The surface we set out to cover, on Replication protein P from Gammaproteobacteria, had two main parts. One was a helical patch centred on a tyrosine. The other was a C-terminal helix, lined with leucines and edged with lysines and arginines.

Here was the target: MLAPERYATQPAKPISAVADHESGLVVNRLFRELKAIFPAWRNAWPTAEDEAAAKRSWTKAFISVGLTQLEQIHFGVEQCRLSGRPFMPSVGEFIQWSQPTPEMLGLPSVEQAYRQACALAHPAADRSQAHAAVFHAASETGLHLLASQPESVSRPVFDYHYGLVVKMVMRGEPLTETPRALPAKPAEPTDQDREKGAQVLDALLNKIKGKRS

And here was our starting minibinder, 92 residues long: SITDGLNAFSPEQRKIIVAHEMEMLRRKLVEDFGLKEDSPLFQTIYRVFLELMTENLQATPEEIEELIEAIALQFGPKFEKVRDFVRRWLNR

This is the structural model for those sequences.
């Protein structure tokens, strides 16, 4: 989806402008879906002016937290459908609901997944029956690390990779990486190219750092 | 991106995660792509990942492409065999 503050405030031109327009379209569609889910929606947005203000507020919130993938927003809407709540969530609640837990996707809990990953690291383990998401995260963590290091070391690394896998599953991405050959064959760089590229790289990293502070 | 979710970890846990990820990057660049650790290309790629991860920086997809093009300007054909991997790894 979009991280509109990063797209909109970054001077990368036309991409940022397109992202702002598409963010508006996405939020308009989101609000139509929320109205269909929550029949008392007029209590939250009694006038057109209230609704327009809410759309602006939700857009700003999505930008500030980097909630930009359509799949995350669709996931959040599905959580609204399943919530059984009579009233609209706040934007903060919607953002929270758009962050998947493994259980929400039918995956083992983080604790269960770590235990299974450690079991997969055992030399005698039958890896053919492993849950695919757990096996993927365990493989990225490294079965050696899981087998040889204490939990204080292996758990954070596993939890990090399992978090990435949960987001891949939410997006419907395959758990295998498919490399793409890029055919461009650039000319050999000049000394000027090398120096300019190094200067641009330094400037970009400093710009990215400055955004954080 | 590669820094997604790092805010959920303590500073000590982030150090562990970053150390592991940088070792995995090193191994992939050397073993899968044949880069030499003392080469300027390796050192440049390694530095970019290290700065993003140790500073917990959120780079947009556009910023990631700008970083990639700056590396490509420096190294030309030498970068092309790893370009797709670097893009994908930064965007995880």
């Amino acid at each position: 989806m979009l991280a509109p503050e990063r797209y909109a405030t970054q001077p990368a031109k036309p991409i940022s402008a397109v992202a702002d327009h598409e963010s508006g379209l996405v939020v308009n569609r989101l609000f139509r879906e929320l109205k269909a889910i929550f029949p008392a929606w007029r209590n939250a947005w009694p006038t057109a002016e209230d609704e327009a203000a809410a759309k602006r507020s939700w857009t700003k919130a999505f930008i500030s937290v980097g909630l930009t993938q359509l799949e995350q927003i669709h996931f959040g809407v599905e959580q609204c459908r399943l919530s059984g709540r009579p009233f609209m969530p706040s934007v903060g609640e919607f953002i929270q609901w758009s962050q998947p837990t493994p259980e929400m996707l039918g995956l083992p809990s983080v604790e269960q997944a770590y235990r299974q990953a450690c079991a997969l690291a055992h030399p005698a383990a039958d890896r053919s029956q492993a849950h695919a998401a757990v096996f993927h995260a365990a493989s990225e963590t490294g079965l050696h690390l899981l087998a040889s290091q204490p939990e204080s070391v292996s758990r954070p690394v596993f939890d990090y990779h399992y978090g990435l896998v949960v987001k891949m599953v939410m997006r419907g991405e395959p758990l295998t990486e498919t490399p793409r050959a890029l055919p461009a064959k650039p000319a050999e760089p000049t000394d000027q190219d090398r120096e300019k590229g190094a200067q641009v790289l330094d400037a970009l990293l400093n710009k990215i750092k400055g955004k954080r502070s | 991106s590669i820094t997604d979710g790092l805010n959920a970890f303590s500073p000590e846990q982030r150090k562990i995660i970053v150390a592991h990820e940088m070792e995995m990057l090193r191994r992939k660049l050397v073993e899968d792509f044949g880069l030499k650790e003392d080469s300027p290309l390796f050192q440049t790629i390694y530095r970019v990942f290290l700065e993003l991860m140790t500073e917990n920086l959120q780079a947009t997809p556009e910023e990631i492409e700008e970083l990639i093009e700056a590396i490509a300007l420096q190294f030309g054909p030498k970068f092309e065999k790893v370009r797709d991997f670097v893009r994908r790894w930064l965007n995880r």

Plausible as they may sound, the structures and binding effects that follow were all computed, and none was measured.

We began by changing the binder's glutamate 51 to tyrosine and threonine 60 to aspartate. The glutamate had formed a salt bridge with target Lys209, and the threonine had grazed Lys211. With both in place, predicted binding was about the same as at the start. The tyrosine met target Leu205 and hydrogen-bonded to Asn206, but binder Glu55 lost its bridge to target Arg212. Gains and losses may have cancelled, and the starting design remained the current lead.

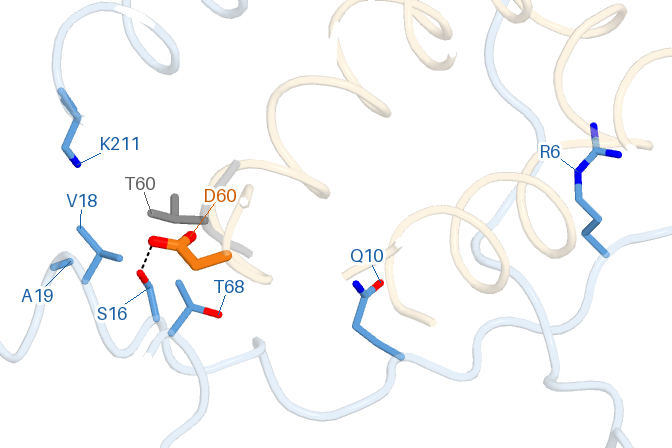
Threonine 60 to aspartate, with the old side chain gray, the new one orange, and target residues including Ser16, Ala19, Thr68 and Lys211 blue. Each close-up shows one of several predicted models, with close polar atoms joined by dashes; some don't hold up in repeat predictions, and the text doesn't count them.

Next came glutamate 21 to glycine, leucine 57 to asparagine, glutamine 74 to arginine and phenylalanine 75 to valine. On the target, the glutamate had touched Tyr160 and hydrogen-bonded to His161, the leucine and glutamine had rested along the C-terminal helix, and the phenylalanine had brushed Pro189. This set was a large predicted loss for binding. No reliable bound arrangement emerged, perhaps because both parts of the interface were disturbed at once.

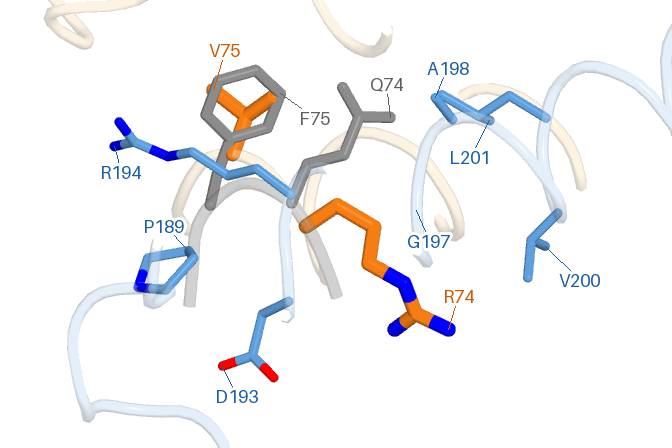
Glutamine 74 to arginine and phenylalanine 75 to valine, near target Pro189, Arg194, Gly197 and Ala198.

Then we had alanine 8 to asparagine and aspartate 84 to proline. The alanine had no stable partner, while the aspartate lay against target Arg180. Carrying these, the binder was predicted to bind better, and this became the current lead. The asparagine found no partner either, the proline only skimmed target Pro179 and Ala181, and binder Arg92 gained a salt bridge to target Glu140. Proline may have reshaped the binder's last helix, though the two mutations were not separated.

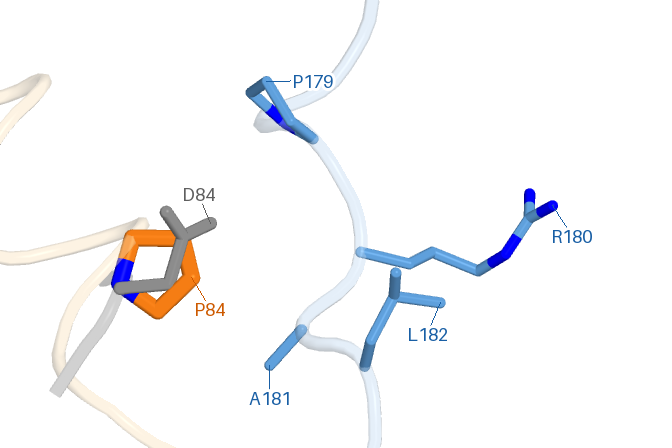
Aspartate 84 to proline, beside target Pro179, Arg180, Ala181 and Leu182.

Onto that went glycine 5 to glutamate, methionine 22 to leucine, isoleucine 71 to valine and phenylalanine 75 to histidine. The first two positions had made no lasting contact, the isoleucine had touched target Leu201, and the phenylalanine had brushed Pro189. With all four in place, modelled binding was stronger, and we kept them. The glutamate lay across target Tyr160, Gly163 and Leu164 and took over a salt bridge to Lys167 from binder Asp4. The other three changed no partners, making position 5 the likeliest contributor, though an unproven one.

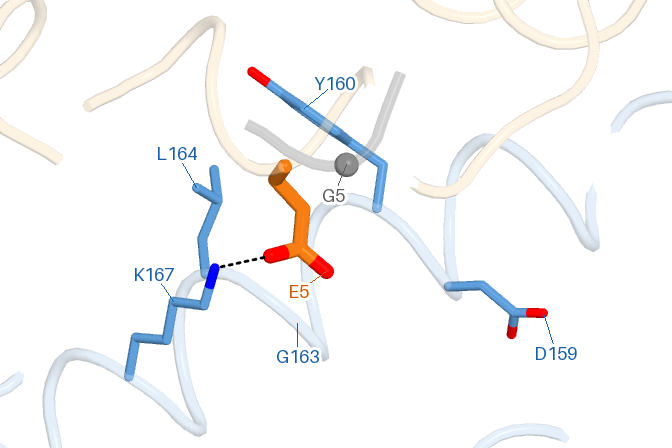
Glycine 5 to glutamate, facing target Tyr160, Gly163, Leu164 and Lys167.

The next variant combined isoleucine 2 to proline, glutamate 5 to glutamine, leucine 67 to methionine and histidine 75 to phenylalanine. The isoleucine's backbone had hydrogen-bonded to target Tyr160, the glutamate had bridged to Lys167, the leucine had touched Leu204 and Leu205, and the histidine had grazed Pro189. The combination was computed to be binding-neutral, and we left it. The backbone bond survived, and glutamine covered the same patch without the charge. Binder Asp4 regained its bridge to target Lys167, possibly compensating.

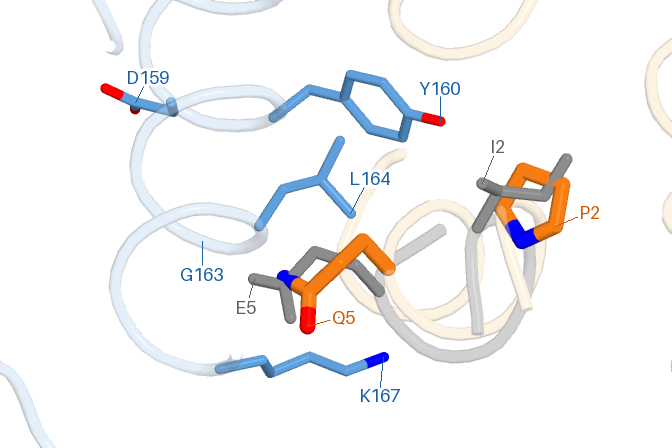
Glutamate 5 to glutamine and isoleucine 2 to proline, near target Tyr160, Leu164 and Lys167.

Valine 30 to threonine altered a position with no regular target contact. Carrying it, the binder was expected to bind like the current lead, which stayed. Threonine is similar in size, and its hydroxyl apparently had nothing on the target to reach.

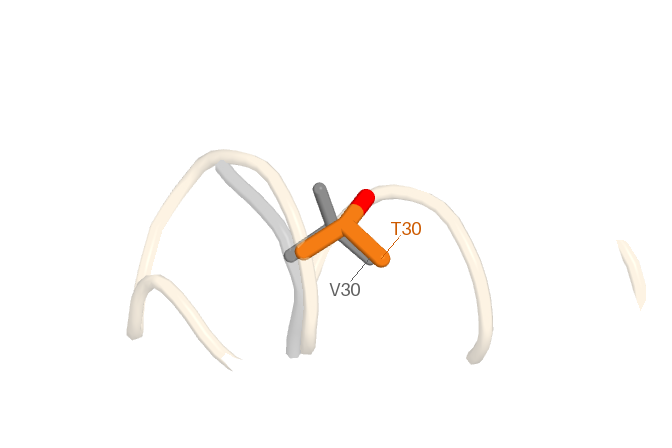
Valine 30 to threonine, with no target residue close enough to draw.

Aspartate 4 to serine replaced a residue that by now only skimmed target Gly66 and Thr68. With serine in place, predicted binding was stronger, giving us a new current lead. Serine settled against Gly66, and binder Thr60 met target Thr68. Here a single mutation earned the credit, probably because a small, uncharged side chain fitted more closely against that target loop.

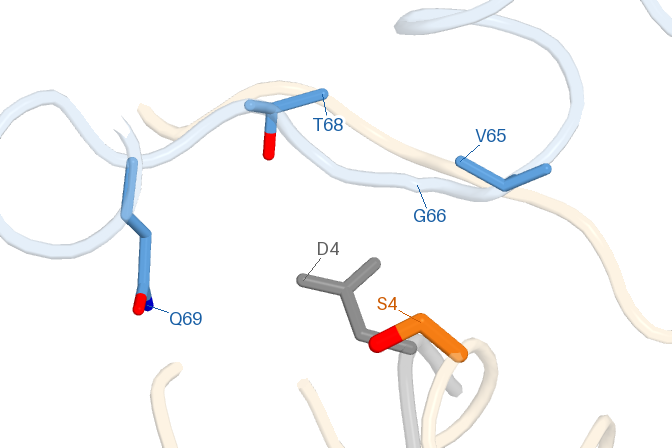
Aspartate 4 to serine, beside target Val65, Gly66, Thr68 and Gln69.

We moved on to phenylalanine 9 to tyrosine, isoleucine 17 to tyrosine, histidine 20 to glutamate and leucine 73 to phenylalanine. The first two had covered target Pro156 and Tyr160, the histidine had hydrogen-bonded to the Thr141 backbone, and the leucine had lain over Asp193, Lys196 and Gly197. Together they were a heavy loss for modelled binding. The binder shifted, giving up contacts with target Tyr160, while the new glutamate paired with target Arg29 and Arg32. Added bulk and charge probably did not suit the largely nonpolar patch.

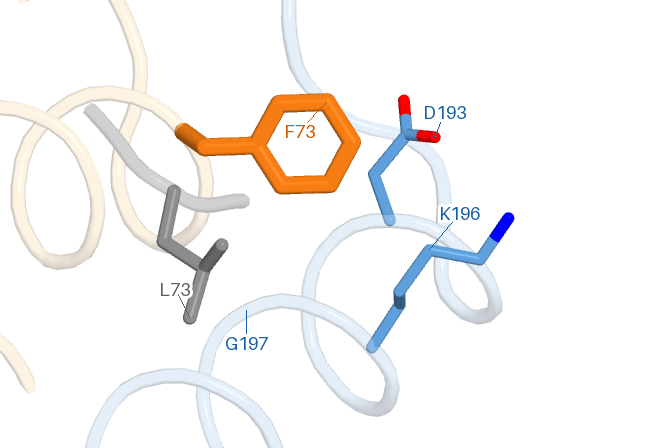
Leucine 73 to phenylalanine, near target Asp193, Lys196 and Gly197.

Another variant brought glutamate 5 to glycine, threonine 54 to serine, leucine 67 to methionine and lysine 78 to alanine. Only the glutamate, bridged to target Lys167, and the leucine, against Leu204, Leu205 and Ile208, had held firm contacts. So altered, the binder was predicted to bind worse than the current lead. Methionine traded target Leu205 for Leu201, while glycine scarcely reached Lys167. Losing the side chain at position 5 seemed the simplest explanation.

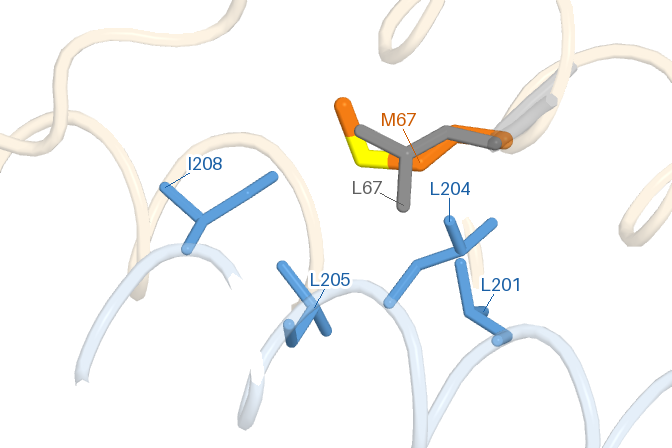
Leucine 67 to methionine, among target Leu201, Leu204, Leu205 and Ile208.

Then came phenylalanine 9 to isoleucine, glutamine 58 to asparagine, arginine 83 to tyrosine and arginine 92 to valine. The phenylalanine had covered target Pro156, Asp159 and Tyr160, and the glutamine Val65 and Gly66. Binder Arg83 had been unpartnered, while Arg92 had reached target Leu164 and Arg171. With these in place, computed binding was far weaker. The tyrosine found target Ala181 and Leu182, but isoleucine kept only Tyr160, and the other two lost their old partners. The shorter side chains may have loosened the fit around that patch.

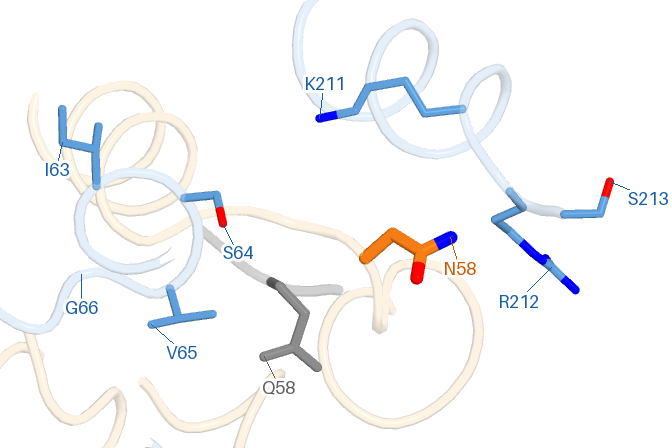
Glutamine 58 to asparagine, near target Val65, Gly66, Lys211 and Arg212.

Glutamate 80 to glutamine changed a residue in faint contact with target Leu182 and Pro183. It was neutral for predicted binding and was not kept. Glutamine hydrogen-bonded to the Pro183 backbone and touched Pro186, so extra contact with this target loop seemed to count for little.

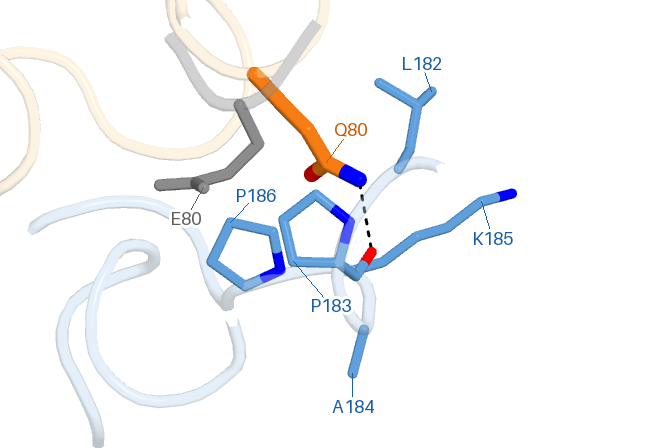
Glutamate 80 to glutamine, along target Leu182, Pro183 and Pro186.

Glutamate 55 to glutamine removed a charge that had paired with target Lys209 and Arg212. Carrying it, the binder was modelled to bind like the current lead, which we retained. The salt bridges went, but contact with Lys209 and a backbone hydrogen bond to Arg212 remained. Perhaps competition from water made those bridges worth little.

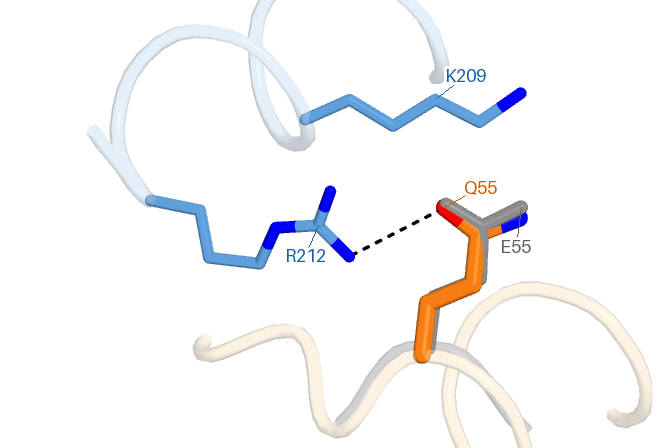
Glutamate 55 to glutamine, opposite target Lys209 and Arg212.

Glutamate 51 to glutamine involved a side chain that now only brushed target Leu205 and Lys209. With it in place, expected binding was about the same, and the current lead stood. Glutamine just grazed Leu205, suggesting a peripheral position.

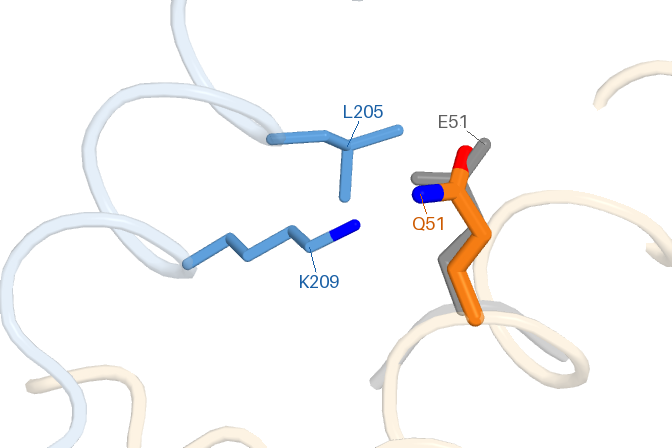
Glutamate 51 to glutamine, near target Leu205 and Lys209.

Next we paired glutamate 5 to asparagine with proline 84 to aspartate. The glutamate had spanned the target patch from Tyr160 to Lys167, and the proline had skimmed Pro179 and Leu182. The pair was a large predicted loss. Asparagine lost target Gly163 and offered Lys167 a hydrogen bond instead of a salt bridge. Aspartate returned to target Arg180, and binder Arg92 lost its backbone bond to target Arg171. Shorter reach at position 5, an altered last helix, or both could have been responsible.

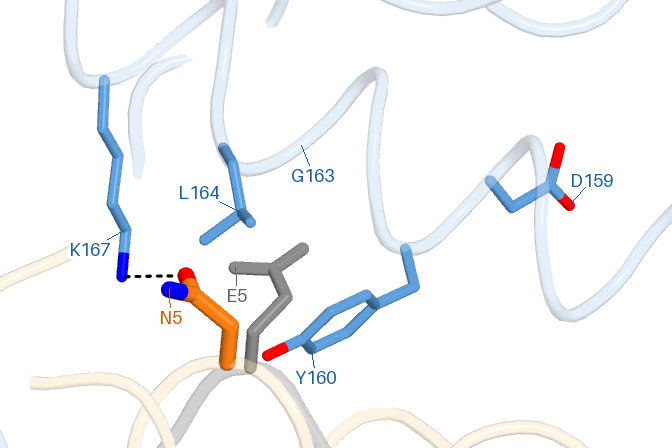
Glutamate 5 to asparagine, facing target Tyr160, Gly163, Leu164 and Lys167.

We also tried glutamate 5 to glycine, leucine 67 to methionine, histidine 75 to phenylalanine and proline 84 to aspartate. The glutamate had held target Lys167 and the leucine the C-terminal helix, while the other two had made only glancing contacts. With this set, the binder was computed to bind far worse. Glycine again hardly reached Lys167, and aspartate hydrogen-bonded to the target's Ala181 backbone. Because the methionine and phenylalanine had appeared in a neutral variant, suspicion fell on positions 5 and 84.

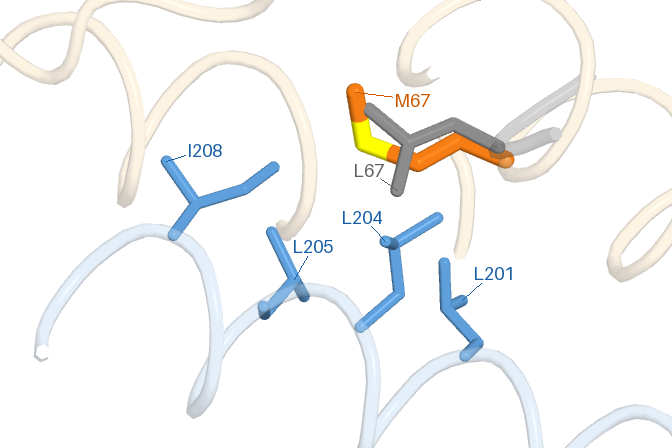
Leucine 67 to methionine, beside target Leu201, Leu204, Leu205 and Ile208.

Glutamine 13 to tryptophan came with leucine 73 to lysine. The glutamine had touched target Pro156, and the leucine Asp193, Lys196 and Gly197. With both in place, predicted binding was much weaker than for the current lead. Both kept their partners, and lysine even added a salt bridge to Asp193. Binder Phe9 lost target Pro156, possibly crowded by tryptophan, but the contacts did not really explain so large a drop.

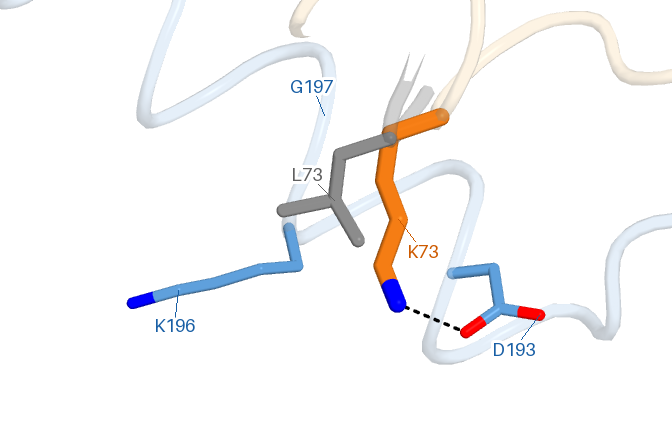
Leucine 73 to lysine, near target Asp193, Lys196 and Gly197.

The best design overall therefore carried aspartate 4 to serine, glycine 5 to glutamate, alanine 8 to asparagine, methionine 22 to leucine, isoleucine 71 to valine, phenylalanine 75 to histidine and aspartate 84 to proline. It was predicted to bind far better than the start, through a confidently modelled interface.

Its sequence was: SITSELNNFSPEQRKIIVAHELEMLRRKLVEDFGLKEDSPLFQTIYRVFLELMTENLQATPEEIEELIEAVALQHGPKFEKVRPFVRRWLNR

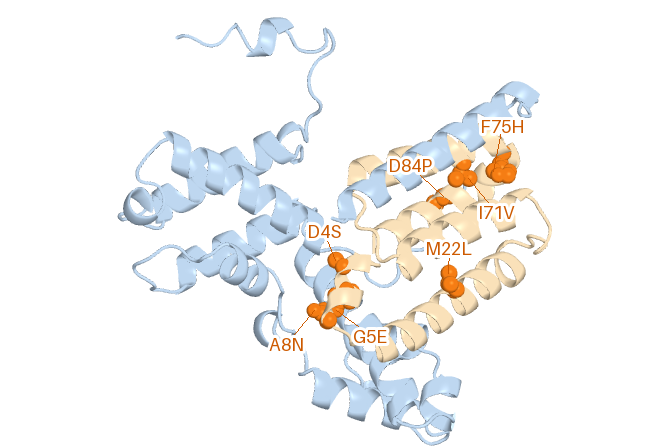
The whole final complex, with the target pale blue, the binder pale orange, and side chains that differ from the start as orange spheres.

So what did this target want? Around its Pro156 and Tyr160, the predictions favored nonpolar binder residues, Leu6, Phe9 and Ile17, with hydrogen bonds alongside from His20 and Glu21. Along its C-terminal helix, they favored a hydrophobic binder face of Leu57, Leu67, Ala70, Val71 and Leu73. None of those positions was varied alone. The clearest preference was for a small, neutral serine at position 4. Combined mutations also pointed to a long polar side chain at 5, reaching target Lys167, and to proline at 84. The individual charges at binder positions 51, 55 and 80 appeared dispensable. The predictions argued against shortening position 5, against crowding or stripping the contacts around target Pro156 and Tyr160, and against trusting a new salt bridge to make up for lost packing.